Side-chain choices in an antibody against dynein light chain roadblock

This site on dynein light chain roadblock, from Bdelloidea, posed a mixed chemical problem. Its hydrophobic side chains lay among charged and polar groups, so a binder had to cover nonpolar surface without depriving the neighbours of hydrogen bonds. All structures and binding changes here were computed, not measured.

Target: MTSQNEVDDMIKRIQASKGVQGLIIIDSEGIPIRSSMDNETTLHYAALISQLTIHAKRVVRELDPSQELEQLRLRSHKHEIIVAPESKYIMIVVQVPEAL

Starting antibody Fv: VH: EVQLLESGGGLVQPGGSLRLSCAASGFTFSSYSMSWVRQAPGKGLEWVSSIDSVFDRIYYADSVKGRFTISRDNSKNTLYLQMNSLRAEDTAVYYCARSGLSYYSLYNYEDVWGQGTTVTVSS VL: QAVLTQPASLSASPGASASLTCTLRSGIRLKYTIFYWYQQKPGSPPQYLLRYFPDKKKQQGSGVPSRFSGSKDASANAGILLISGLQSEDEADYYCMIEHFPNVVFGGGTKLTVL

Predicted structure:
Amino acid sequence: MTSQNEVDDMIKRIQASKGVQGLIIIDSEGIPIRSSMDNETTLHYAALISQLTIHAKRVVRELDPSQELEQLRLRSHKHEIIVAPESKYIMIVVQVPEAL
Amino acid sequence: EVQLLESGGGLVQPGGSLRLSCAASGFTFSSYSMSWVRQAPGKGLEWVSSIDSVFDRIYYADSVKGRFTISRDNSKNTLYLQMNSLRAEDTAVYYCARSGLSYYSLYNYEDVWGQGTTVTVSS
Amino acid sequence: QAVLTQPASLSASPGASASLTCTLRSGIRLKYTIFYWYQQKPGSPPQYLLRYFPDKKKQQGSGVPSRFSGSKDASANAGILLISGLQSEDEADYYCMIEHFPNVVFGGGTKLTVL
């Protein structure tokens, strides 16, 4: 049901990025379709990030109806979580914090 | 047709070494995590080691850590298990498996196992 | 305490249903666990049957009949393999497996007898 070519292209872009520690791709319903992380982390992140993304999309639309959420960045001491909604799925990337 | 064919089993003395190979065909080998699973005579299944496809991360069961080394050669579609310091309890059929873990694809997952290769560690 | 516990044996009649349980050790979260199920007949390698992944997508292995299905039982902290309409060829050893990172863990197996 998910386009394999779109998912494969996304994975290739992620694999080329330095500092990536893990990736999870979820469908529009929040169900994991691909993951490089353990099953427990995958299901846990998918549940939490899909809900967060719904709310973030709503915030962006309510502040400006002509805008769409393109990316969330969550930074904590151990890592950064980049959330990028696409047309049919949400990409979740766990990476080392950028050095600055 | 997806196929996995193990080889390299045999009789070896305790403390010896053996290298297992698993030739893969019928799928994009580099895209899948791979595992070794063993089964001692009359016993259940025991996971030995895995190597994932995205970051080439490697995991070992505690019982083999430090003695066994998993590796893969994507250009030859081949998975390896180097077994050193072999013990009697390592006697088993060793299966190569295309891993069903969450390392690459969760939707159309299909785990595949080879026929196994027998390792006997005996004096 | 074992990470996974399966009963050693189970018997059921042809045409009936068998419910094979795979109980998690206390502290492992059922909600975030994917159960994998394998069938093994004597002299053969294990064969993947299905995994239970709470979604709307089919998780069945190629050639596995639809009478094999998976679920979870929250009250028992367990994964369940259900085999309906039992046939004599269903007599086999059945293993569950989970990832308990960084390890992969198999249950001890259940010998299903159809008689």

Antibody residues carry HC (heavy chain) or LC (light chain), and unprefixed residues belong to the target. Numbering is sequential along each chain. Each variant was compared with the template, the best design up to that point.

The first variant combined HC S102->N with HC Y107->L, and predicted binding improved. In CDR-H3, the serine had only grazed S35, S36 and M37, while the tyrosine had hydrogen-bonded to D27 and rested against I33. Neither replacement made a lasting contact, leaving the gain unexplained. Both mutations entered the template.

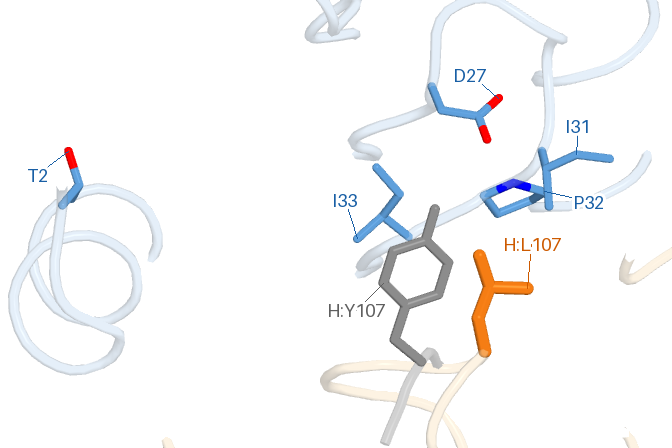
HC Y107->L is shown near D27, P32 and I33, with the old side chain gray, the new one orange and target residues blue. These views use one predicted model apiece and draw its polar contacts as dashes; only those that persist from model to model count as bonds in the text.

With LC Y32->M and LC F53->I, the modelled interface deteriorated sharply. The CDR-L1 tyrosine had covered helix residues E40, L43 and H44, and the CDR-L2 phenylalanine had met I31, P32 and L43. No reliable binding geometry emerged. Flat rings may suit this surface better than aliphatic chains, and the template kept both.

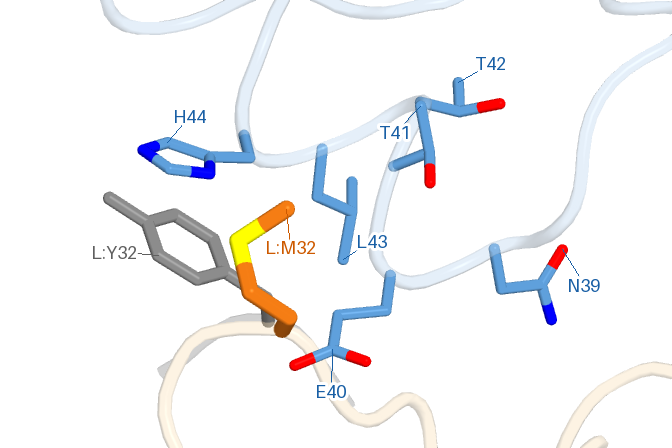
LC Y32->M is overlaid on the template's pose beside E40, L43 and H44.

Pairing HC N102->R with LC Y32->T greatly reduced predicted binding. The asparagine had no stable partner to lose, whereas threonine was probably too short to replace the ring across E40, L43 and H44. The complex could not be placed confidently, and the bulky arginine may also have contributed.

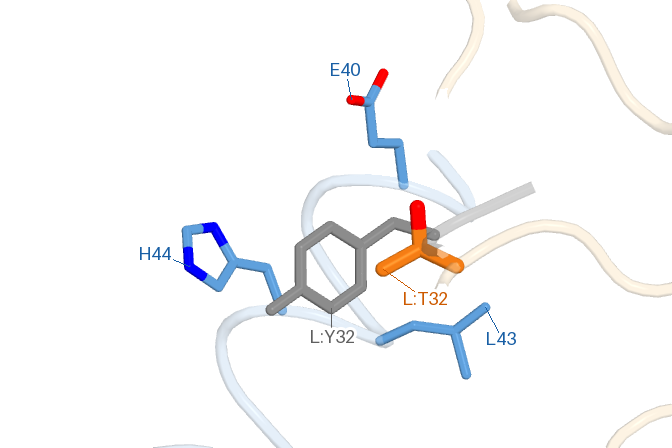
LC Y32->T appears with E40, L43 and H44.

Together, HC Y104->A, HC S105->D, HC L106->V and LC R29->L were expected to hurt badly. HC Y104 had hydrogen-bonded to D8 and leaned on R34, HC S105 had paired with the I33 backbone, and HC L106 had made only glancing contacts. The new arrangement was uncertain, but leucine could not reproduce the salt bridge from LC R29 to E40.

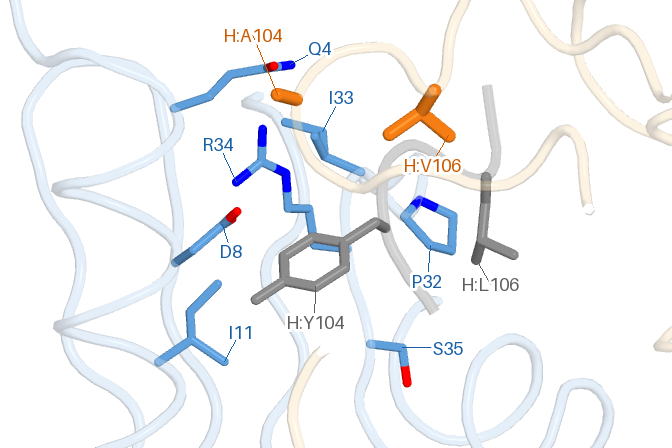
HC Y104->A and HC L106->V are overlaid on the template's pose near D8, P32 and R34.

The next variant carried HC F55->K, HC N102->D, HC Y104->M and LC R29->K, and predicted binding fell steeply. No dependable pose resulted. Lysine put a charge where HC F55 had lain against I11, Q15 and S36, and methionine lacked a hydroxyl to offer D8. Either could have mattered.

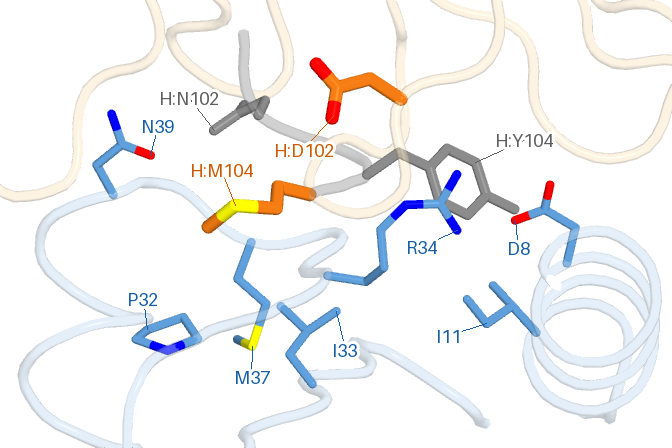
HC Y104->M and HC N102->D are shown with D8, R34 and N39.

After HC Y103->L and LC Y36->Q, the modelled interface deteriorated severely. These tyrosines had merely brushed S35 and N39, respectively, so direct contacts did not explain why the variant lacked a clear pose.

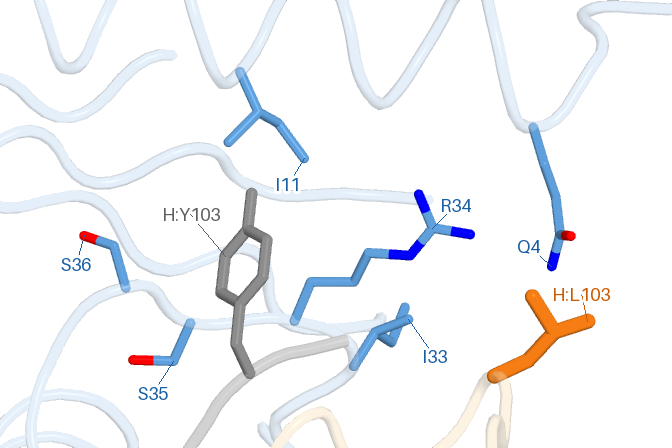
HC Y103->L is overlaid on the template's pose near R34, S35 and S36.

HC F55->R with LC I34->V was expected to hurt greatly. The phenylalanine's patch around I11 was again offered a charge, while valine shortened a side chain that had touched N39 and L43. Poorer nonpolar packing was plausible, though no trustworthy structure showed it.

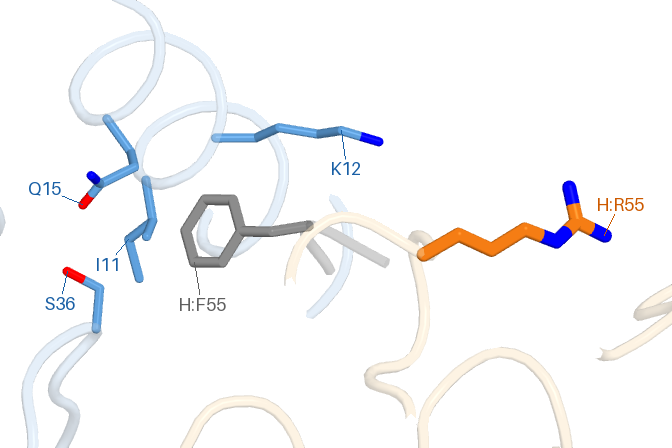
HC F55->R is overlaid on the template's pose beside I11, Q15 and S36.

Combining HC F55->L, HC R57->P, HC S105->Y and LC K56->S reduced predicted binding drastically. HC R57 had hydrogen-bonded to the S36 backbone, and LC K56 had formed a salt bridge with E29. Their replacements lacked that chemistry, and the ring beside I11 was also gone. With the pose unresolved, the causes could not be separated.

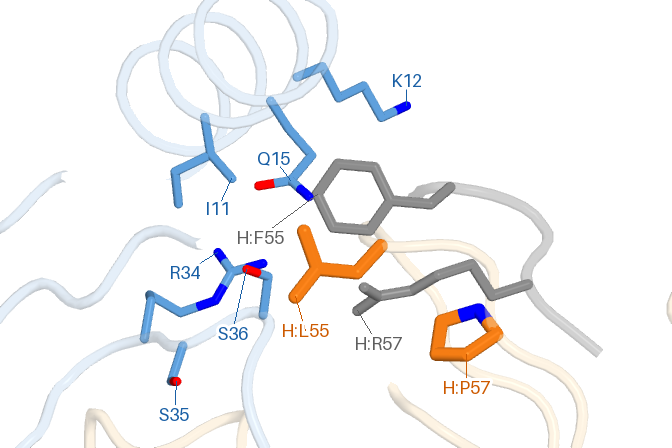
HC F55->L and HC R57->P appear with I11, Q15 and S36.

A variant bearing HC Y103->F, LC R29->S, LC Y32->T and LC I34->Y also had greatly reduced predicted binding. It removed the charge and ring facing E40 and added bulk beside N39 and L43. Its placement was uncertain, perhaps because CDR-L1 no longer matched that helix.

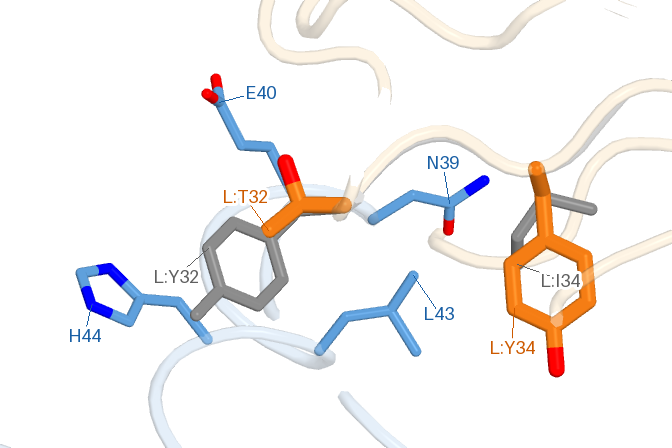
LC Y32->T and LC I34->Y are overlaid on the template's pose along N39, E40, L43 and H44.

With HC D52->Q, HC V54->I, HC L107->Y and HC N108->D, the modelled interface improved. The pose shifted: whereas HC V54 had contacted K12, the larger isoleucine nestled among I11, Q15, L23, R34 and S36. Unlike the unengaged leucine, HC Y107 lay against Q4, V7, D8, I33 and R34 and hydrogen-bonded to D8. HC Q52 only skimmed S36, and HC D108 had no persistent partner.

Elsewhere, HC S53 gained a hydrogen bond to R34, and HC F55 reached V20 and bonded through its backbone to Q15. HC R57 lost its bond to S36, and HC Y104 left R34. Fuller hydrophobic burial probably outweighed these losses, although no mutation was tested alone. All four entered the template.

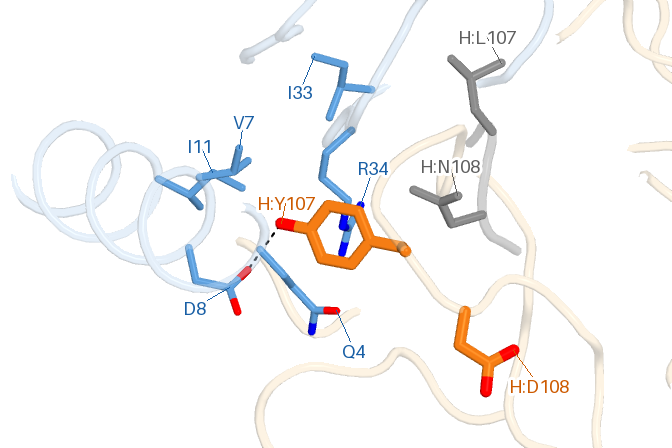
HC L107->Y and HC N108->D are shown near V7, D8 and R34, with the old binder overlaid on the new pose.

On this template, LC R29->Y and LC I34->H were expected to hurt severely. Tyrosine could not keep the salt bridge to E40, and histidine brought a polar ring to where isoleucine had met N39 and L43. These remained likely causes only, since no reliable pose emerged.

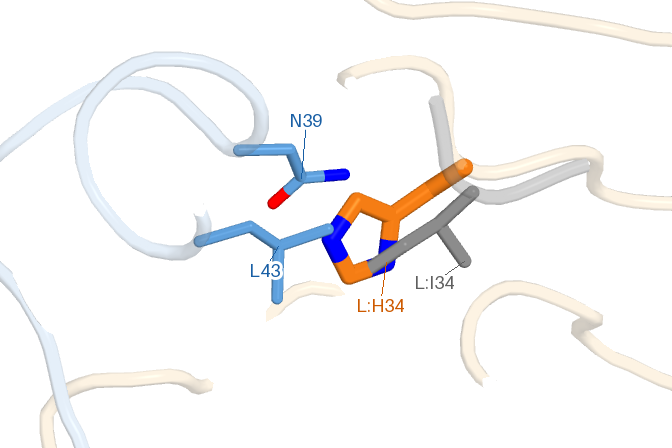
LC I34->H is overlaid on the template's pose beside N39 and L43.

HC S53->A, HC S105->P, LC I34->N and LC F53->L sharply reduced predicted binding. Alanine lacked a hydroxyl for R34, proline constrained the loop near P32 and I33, and both light-chain mutations altered partners of L43. Any of these might explain the poorly defined complex.

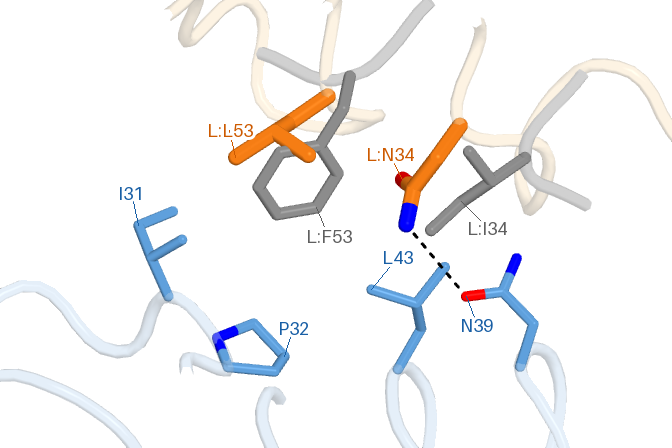
LC I34->N and LC F53->L appear with P32, N39 and L43.

Under HC L101->S and HC Y107->N, the modelled interface deteriorated. Serine grazed N39 much as leucine had, but asparagine retained only Q4 among the tyrosine's partners, now with a hydrogen bond. HC N102 also lost its contacts with S35 and N39. In this pose, a small amide seemed unable to span helix and strand as the ring had.

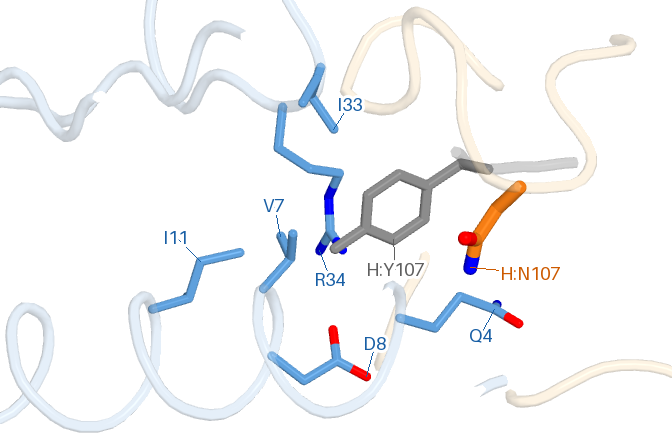
HC Y107->N is shown with Q4, V7, D8, I33 and R34.

The set HC I54->P, HC R57->K, LC P54->L and LC F101->Y was expected to hurt greatly. Proline kept only I11 from the isoleucine's patch, and lysine lost the arginine's bond to the Q21 backbone. The bond from HC F55 to Q15 vanished too. LC Y101 still met D38 and LC L54 just brushed I31, which suggested that the damage lay mainly in CDR-H2.

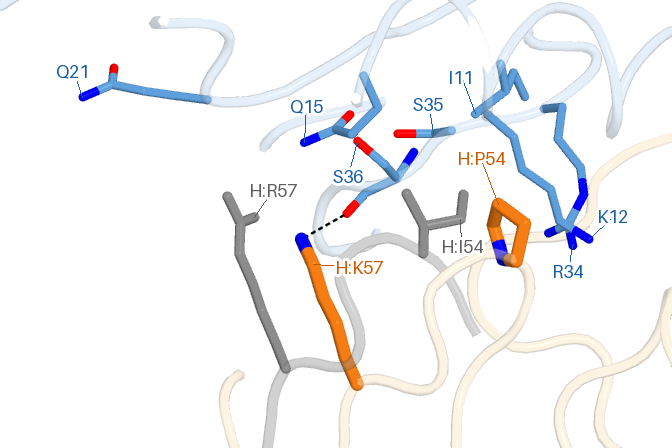
HC I54->P and HC R57->K appear with I11, Q15, Q21 and S36.

With HC I54->H and HC S105->T, predicted binding was heavily reduced. Histidine left the isoleucine's patch and scarcely reached K12, while threonine exchanged faint contacts at P32 and I33 for one at N39. The pose moved, and CDR-H2 lost hydrogen bonds to R34 and Q15. A polar ring probably fitted poorly beside I11 and L23.

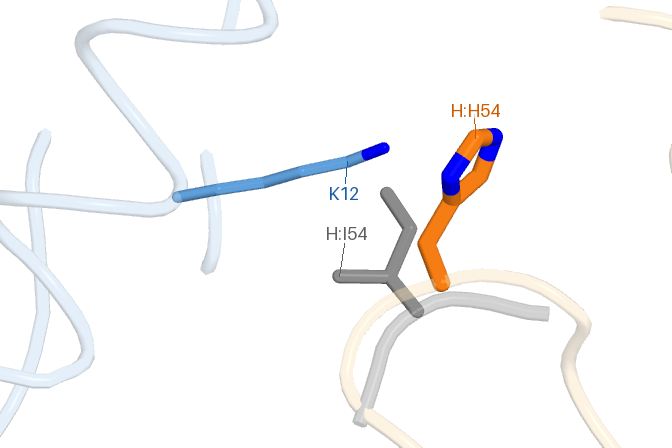
HC I54->H is shown near K12, with the old binder overlaid on the new pose.

The best design overall was the tenth variant, with greatly improved predicted binding over the start and a moderately confident modelled interface. It carried HC D52->Q, HC V54->I, HC S102->N and HC N108->D, with HC Y107 restored.

Final design: VH: EVQLLESGGGLVQPGGSLRLSCAASGFTFSSYSMSWVRQAPGKGLEWVSSIQSIFDRIYYADSVKGRFTISRDNSKNTLYLQMNSLRAEDTAVYYCARSGLNYYSLYDYEDVWGQGTTVTVSS VL: QAVLTQPASLSASPGASASLTCTLRSGIRLKYTIFYWYQQKPGSPPQYLLRYFPDKKKQQGSGVPSRFSGSKDASANAGILLISGLQSEDEADYYCMIEHFPNVVFGGGTKLTVL

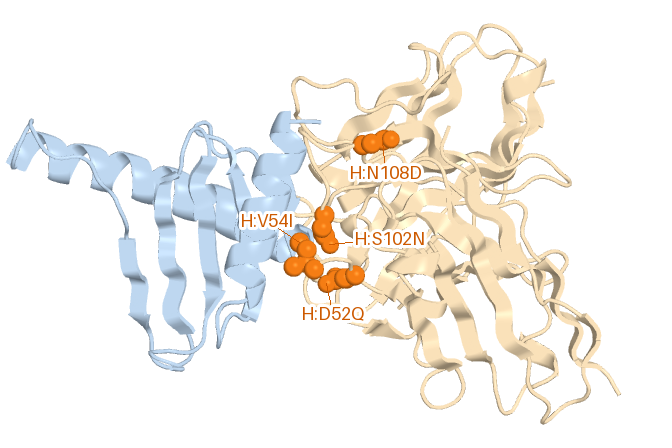
The whole final complex shows the target in pale blue, the binder in pale orange and side chains differing from the start as orange spheres.

For this target, the predictions favored a branched hydrophobe at HC I54 and an aromatic ring at HC F55 over the patch around I11, V20 and L23, flanked by hydrogen bonds from HC S53 and HC R57. In CDR-H3, they favored HC Y107 bridging helix and strand, HC Y104 pairing with the I33 backbone, and the HC N102 amide bonding to M37 and N39.

In the light chain, the preferred pattern surrounded L43 with LC Y32, LC I34 and LC F53, while positive LC R29 and LC K56 met E40 and E29. Because mutations came in groups, the individual lessons remained inferences: avoid shrinking the contact rings, removing those salt bridges, or introducing proline or polar groups against the hydrophobic patches.